# Nanobody substitutions against a gammaproteobacterial GTP-binding protein

The target is a GTP-binding protein from Gammaproteobacteria.

Target sequence, possibly a single domain: MPLTHHPLVQEFPEHKDKVHALKTSNNFFHHLMERYESIDKQIYRIESGEEPTSDDYVNRLGKERLQLKDELYQIILTAK

Starting nanobody, numbered sequentially along the chain: EVQLVESGGGLVQAGGSLRLSCVASGIIDSLNSMAWYRQPPGNERDWVATIWGGSLYYADSVKGRFTVSRDNAKNTLYLQMNSLEPEDTATYYCWDHRRRIWGQGTLVTVSS

Modelled complex:
């Protein structure tokens, strides 16, 4: 399995224009995006072996990344 | 069954104030992931403010004039709107992020 980053714009390719607009117009969305991307980069480092970590910690990061993605998606759907 | 009911809208002159309420019936936990949106006449629904995990976020156009608060004992989210401008004219909606539901809206009209 290839190890990949999960950048938010690639997770929602049909919403690229909304993601760009929301990043500048909605500072809550921007805050959640920054947290999502930080967590995604950290998970990538852990899974590549660059950062030793407990299984429990990486599982908590994975759950937070998924929750952030769901919240970001709901904001995308509510902005018209 | 959970419902959100907004109230407190009306006609106000520019420079005036209004407080909107959003009563969340059927919710027994804290109102930790809630937002206000508004839809100006003939336009799309715009984000106004969010309360999330104890933090407050505001659109630049309302920052300093609008304040979100909550009273969990009454299951009510508030939007205090001060220094109202005609551009604030809209139907205001509350949104529950957790349950993915809208209220029915309350109309605010700000006259010049």
């Amino acid at each position: 399995m290839p190890l990949t980053h999960h950048p938010l714009v690639q997770e929602f390719p049909e919403h690229k224009d909304k993601v760009h607009a929301l990043k500048t117009s909605n500072n809550f969305f921007h805050h959640l995006m920054e947290r999502y991307e930080s967590i995604d980069k950290q998970i990538y480092r852990i899974e590549s072996g660059e950062e030793p970590t407990s299984d429990d910690y990486v599982n908590r990061l994975g759950k937070e990344r998924l929750q952030l993605k769901d919240e970001l998606y709901q904001i995308i759907l509510t902005a018209k | 069954e959970v419902q959100l009911v907004e109230s407190g809208g009306g006609l106000v002159q520019a420079g005036g104030s209004l407080r909107l309420s959003c009563v969340a019936s059927g919710i027994i936990d804290s109102l930790n992931s809630m937002a206000w949106y508004r839809q100006p006449p003939g336009n799309e629904r715009d984000w106004v403010a969010t309360i999330w995990g104890g933090s407050l976020y505001y659109a630049d156009s309302v920052k300093g004039r609008f304040t979100v608060s909550r009273d969990n004992a009454k299951n009510t989210l508030y939007l205090q709107m001060n220094s109202l401008e005609p551009e604030d004219t809209a139907t205001y909606y509350c949104w529950d992020h957790r349950r993915r539901i809208w209220g029915q809206g309350t109309l605010v009209t700000v006259s010049s």

Every structure and binding outcome here is a computational prediction, not a measurement.

Round 1. With T50→H in CDR2 and R100→Q in CDR3, the binder is expected to bind far less tightly than the starting design. Originally, T50 rests against target F28 and R100 against target Q74. The variant cannot be placed reliably on the target, so neither substitution can be singled out.

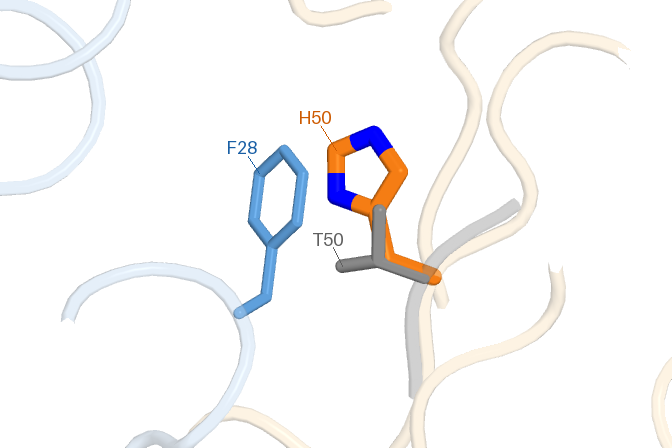
T50→H near target F28, overlaid on the earlier pose, with the old side chain gray, the new one orange and target residues blue. Dashes in these pictures mark polar contacts in a single prediction; the discussion ignores those that don't recur across predictions.

Round 2. The variant with Y57→F and Y58→L in CDR2, plus R100→P, is predicted to bind more strongly than the starting design. Lacking the hydroxyl, F57 loses a hydrogen bond to target H31 and contact with N27, but still lies against F28 and H31. Binder position 58 keeps its backbone hydrogen bond to target N27, while P100 only grazes target Q74. Elsewhere, binder S33, W52 and D60 gain contacts with target F28, H31 and N27, respectively, which may outweigh the losses. All three substitutions are carried forward.

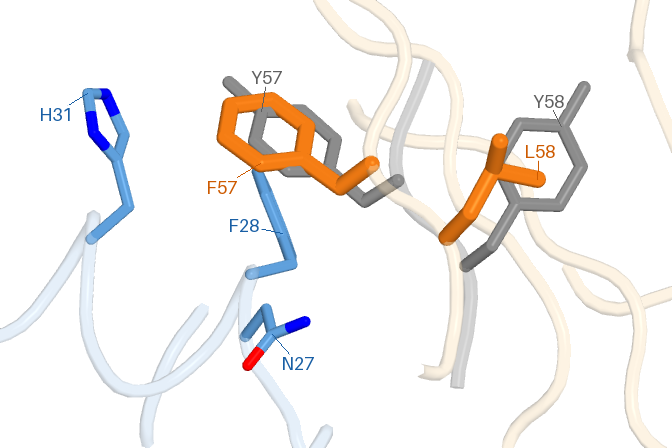
Y57→F and Y58→L beside target N27, F28 and H31.

Round 3. The variant with T50→I and, in CDR3, H97→S is predicted to bind much less tightly than the best design so far. Beforehand, T50 meets target F28, and H97 brushes target E71 and Q74. No dependable complex emerges to show which change matters.

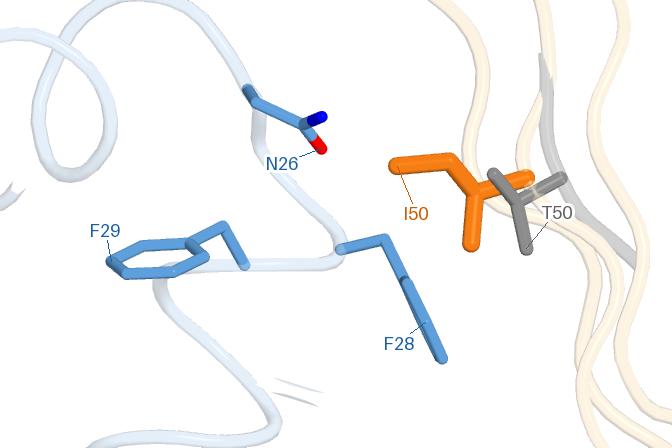
T50→I near target N26, F28 and F29, overlaid on the earlier pose.

Round 4. The computed effect of S33→R in CDR1 and F57→I on binding is strongly negative. S33 had touched target F28 and hydrogen-bonded to E71, while F57 covered target F28 and H31. The variant's placement is uncertain, so crowding by arginine and loss of the flat ring are only possible causes.

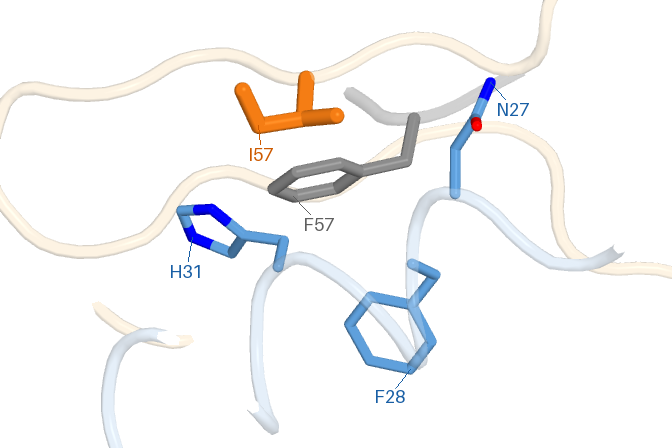
F57→I beside target N27, F28 and H31.

Round 5. With S33→W, F57→T and, in CDR2, W52→N, the binder is expected to bind far less tightly. All three original residues touch target F28, and W52 also meets target H31 and L32. Removing two rings from this patch while adding bulk nearby may spoil the fit, though there is no trustworthy pose to confirm it.

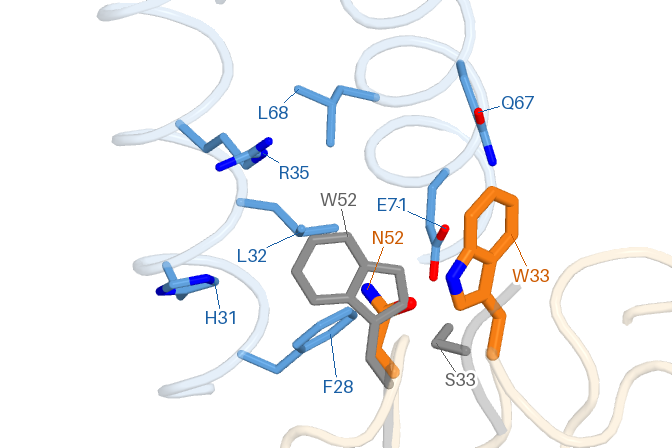
S33→W and W52→N near target F28, H31, L32 and E71, overlaid on the earlier pose.

Round 6. The variant with T50→R and, in CDR3, W95→T is predicted to show much weaker binding than the best design so far. A long, charged side chain replaces the threonine beside target F28, and a small one replaces the tryptophan against target Q74 and T78. Either could be costly, and the new contacts cannot be assigned.

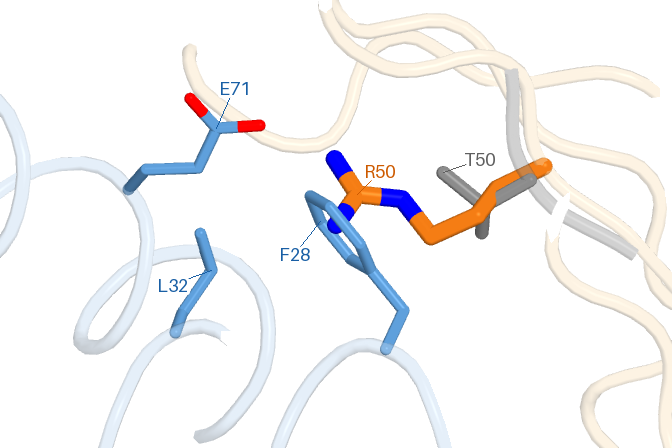
T50→R near target F28, L32 and E71, overlaid on the earlier pose.

Round 7. The S33→L variant is modelled as binding less tightly than the best design so far. Serine's contact with target F28 and hydrogen bond to E71 give way to leucine contacts with target Q67 and E71, including a backbone hydrogen bond to Q67. The binder shifts, pulling its W47 off target N26 and N27 and its W52 off target F28. The larger side chain apparently fits poorly among these particular neighbors.

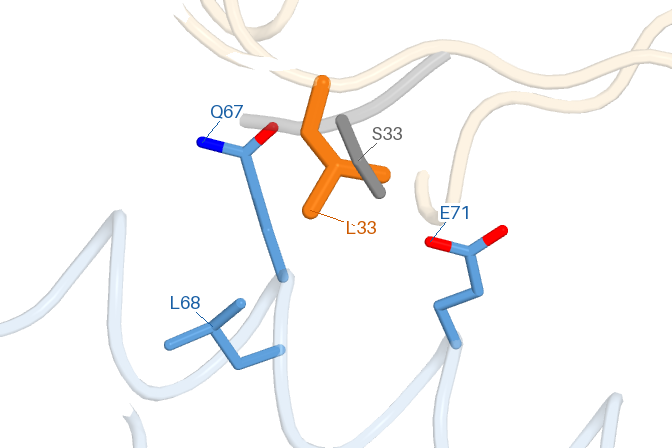
S33→L near target Q67, L68 and E71, with the old binder overlaid on the new pose.

Round 8. The predicted effect of L31→D in CDR1, S33→G and F57→I on binding is strongly negative. L31 has no lasting contact with the target, but the other substitutions remove the hydroxyl bonded to target E71 and the ring against target F28 and H31. With no reliable complex, their shares of the loss are unknown.

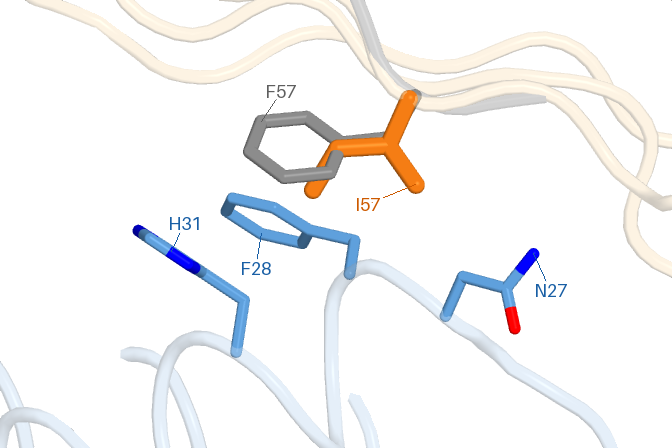
F57→I near target N27, F28 and H31, overlaid on the earlier pose.

Round 9. With S33→V and P100→Q, the binder is expected to bind much less tightly. Valine cannot supply serine's side-chain hydrogen bond to target E71, and proline had only skimmed target Q74. The variant finds no convincing pose, and the old contacts alone do not explain so large a drop.

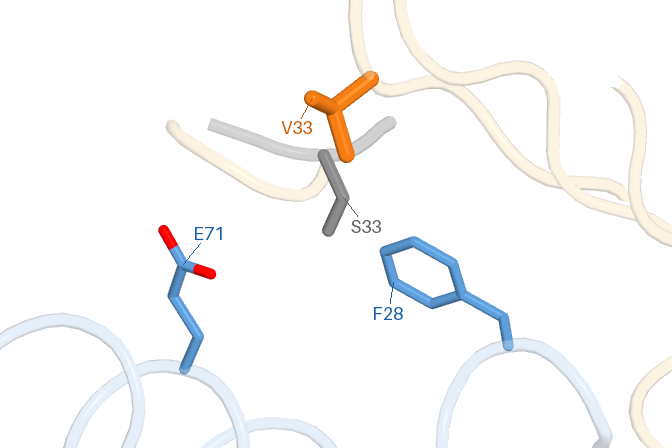
S33→V beside target F28 and E71.

Round 10. The H97→I variant is predicted to show stronger binding than the best design so far. Histidine hardly reached target E71 and Q74, whereas isoleucine settles against target F28, E71 and I75. Its branched, nonpolar side chain probably suits the hydrophobic surface of F28 and I75. Binder W52 also gains contact with target L68 and a hydrogen bond to E71, although the contacts gained elsewhere in round 2 disappear. The substitution is kept.

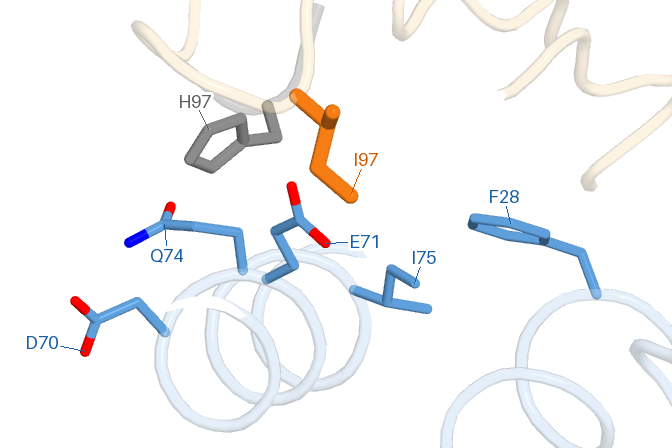
H97→I among target F28, E71, Q74 and I75.

Round 11. The variant with L58→Q and I97→K is predicted to bind less tightly than the best design so far. Q58 preserves the backbone hydrogen bond to target N27. K97 forms a salt bridge with target E71 but gives up F28 and I75. This suggests that the charge pair does not repay the lost nonpolar contact, though Q58 may also contribute.

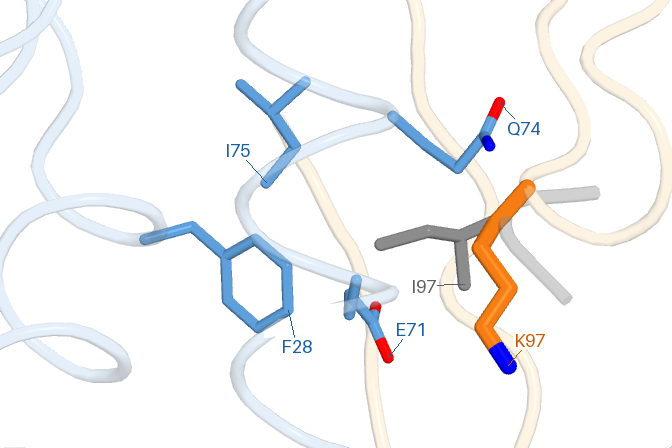
I97→K among target F28, E71, Q74 and I75.

Round 12. The computed effect of W95→S on binding is strongly negative. Tryptophan spans Q74, I75 and T78 on a target helix, while serine makes no lasting contact. Binder W52 and I97 also lose their hold on target E71. The broad ring therefore seems both to cover the helix and to steady nearby contacts.

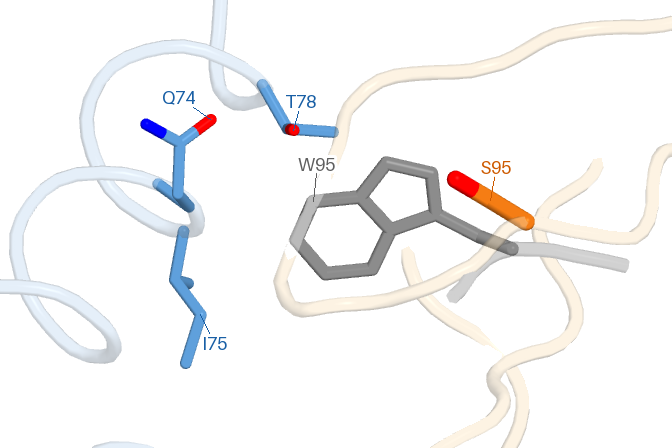
W95→S beside target Q74, I75 and T78.

Round 13. With W52→E, the binder is expected to bind far less tightly. W52 lies against target F28, L32, R35 and L68 and donates a hydrogen bond to E71. The variant has no credible pose, plausibly because glutamate brings a negative charge to a largely nonpolar patch next to the acidic E71.

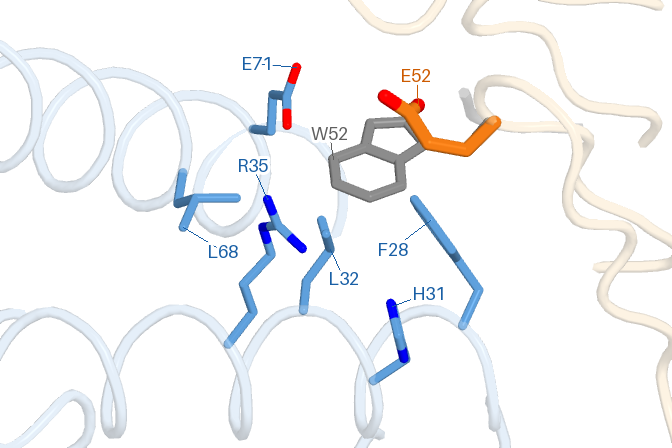
W52→E near target F28, L32, R35, L68 and E71, overlaid on the earlier pose.

Round 14. The variant with W52→L and W95→N is predicted to bind much more weakly than the best design so far. Leucine is nonpolar but cannot replace the hydrogen bond to target E71, and asparagine offers little surface for target Q74, I75 and T78. The complex is too uncertain to read, but round 12 suggests that losing W95 could be enough.

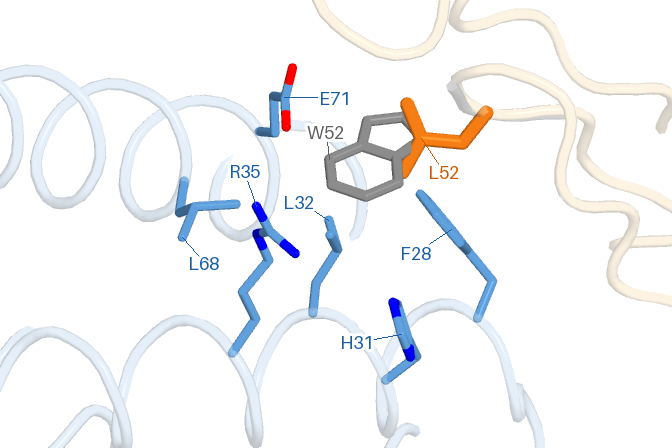
W52→L near target F28, L32, R35, L68 and E71, overlaid on the earlier pose.

Round 15. The variant with W52→Y and P100→L is modelled as binding more tightly than the best design so far. Y52 no longer reaches target R35 or L68, but keeps a ring against F28 and L32 and a hydrogen bond to E71. L100 meets target D70 and E71, where proline met Q74. Binder D46 gains a salt bridge with target K80, while some contacts lapse, including the bond from L58 to target N27. Both substitutions are carried forward, their separate effects unknown.

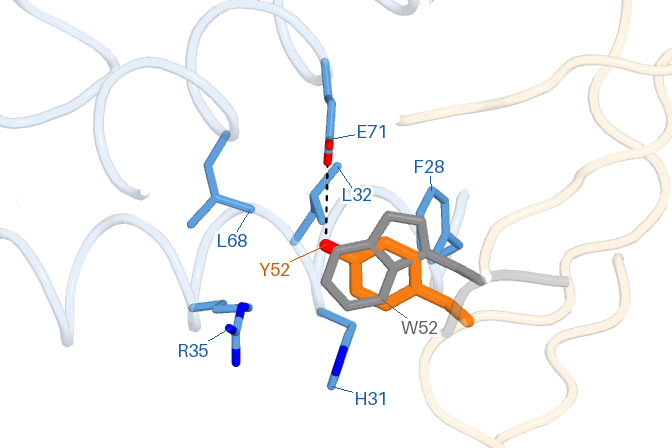
W52→Y among target F28, L32, R35, L68 and E71.

Round 16. The predicted effect of I28→E in CDR1 and L100→K on binding is negative. Binder position 28 has no persistent target contact before or after. K100 trades leucine's contacts for a salt bridge with target D70 and contact with Q74. Binder framework residues R45 and D46 lose target T78 and K80, respectively, which may account for the decline.

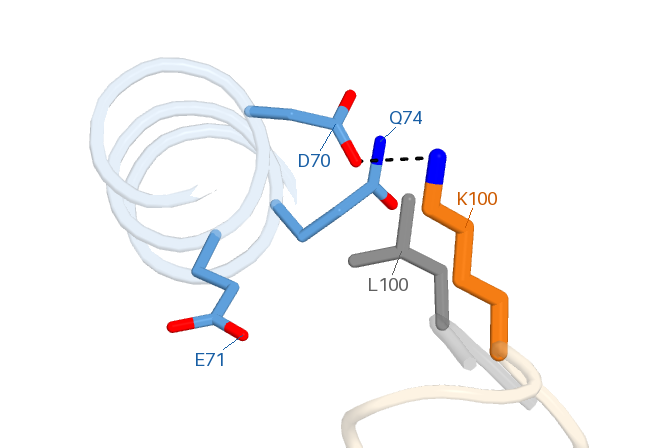
L100→K beside target D70, E71 and Q74.

Round 17. With S33→L and L100→K, the binder is expected to bind more tightly. S33 has no steady contact by this stage, whereas L33 reaches target F28 and E71. K100 again pairs with target D70 and touches Q74. Binder E44 replaces D46 in the salt bridge to target K80, and binder L58 and W95 regain target N27 and T78. Leucine may fit better than in round 7 because binder positions 52 and 97 have changed, but its contribution is not isolated. Both substitutions are kept.

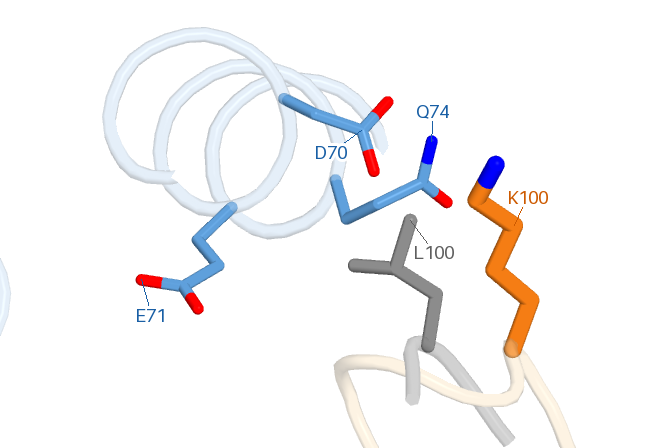
L100→K next to target D70, E71 and Q74.

The best design overall comes from round 17 and carries S33→L, W52→Y, Y57→F, Y58→L, H97→I and R100→K. It is predicted to bind far better than the start, with moderate confidence in the modelled interface.

Final sequence: EVQLVESGGGLVQAGGSLRLSCVASGIIDSLNLMAWYRQPPGNERDWVATIYGGSLFLADSVKGRFTVSRDNAKNTLYLQMNSLEPEDTATYYCWDIRRKIWGQGTLVTVSS

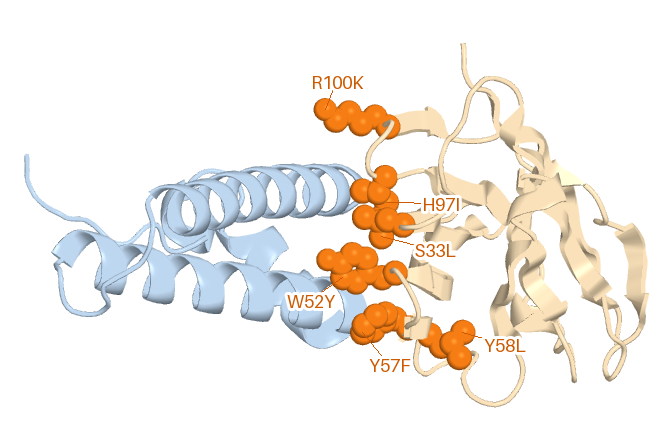
The final complex, with the target pale blue, the binder pale orange and side chains that differ from the start as orange spheres.

Against this target, the predictions favor covering two helical surfaces. Around target F28, H31 and L32, they favor aromatic binder residues: W47, F57, and a ring at 52 that can also donate a hydrogen bond. These are accompanied by a small T50 and a backbone hydrogen bond from position 58 to target N27. Along target E71 to T78, they favor the broad W95 and a nonpolar isoleucine at 97, supported by framework Y37 and W102. Binder E44, R98 and K100 complement the charges of target K80, E71 and D70, although a new salt bridge does not guarantee a predicted gain. Leucine at 33 appears to depend on its neighbors.

The predictions argue most clearly against shrinking W95 or making position 52 acidic. Replacing T50 or removing the ring at 57 also fares badly each time, though always alongside other substitutions.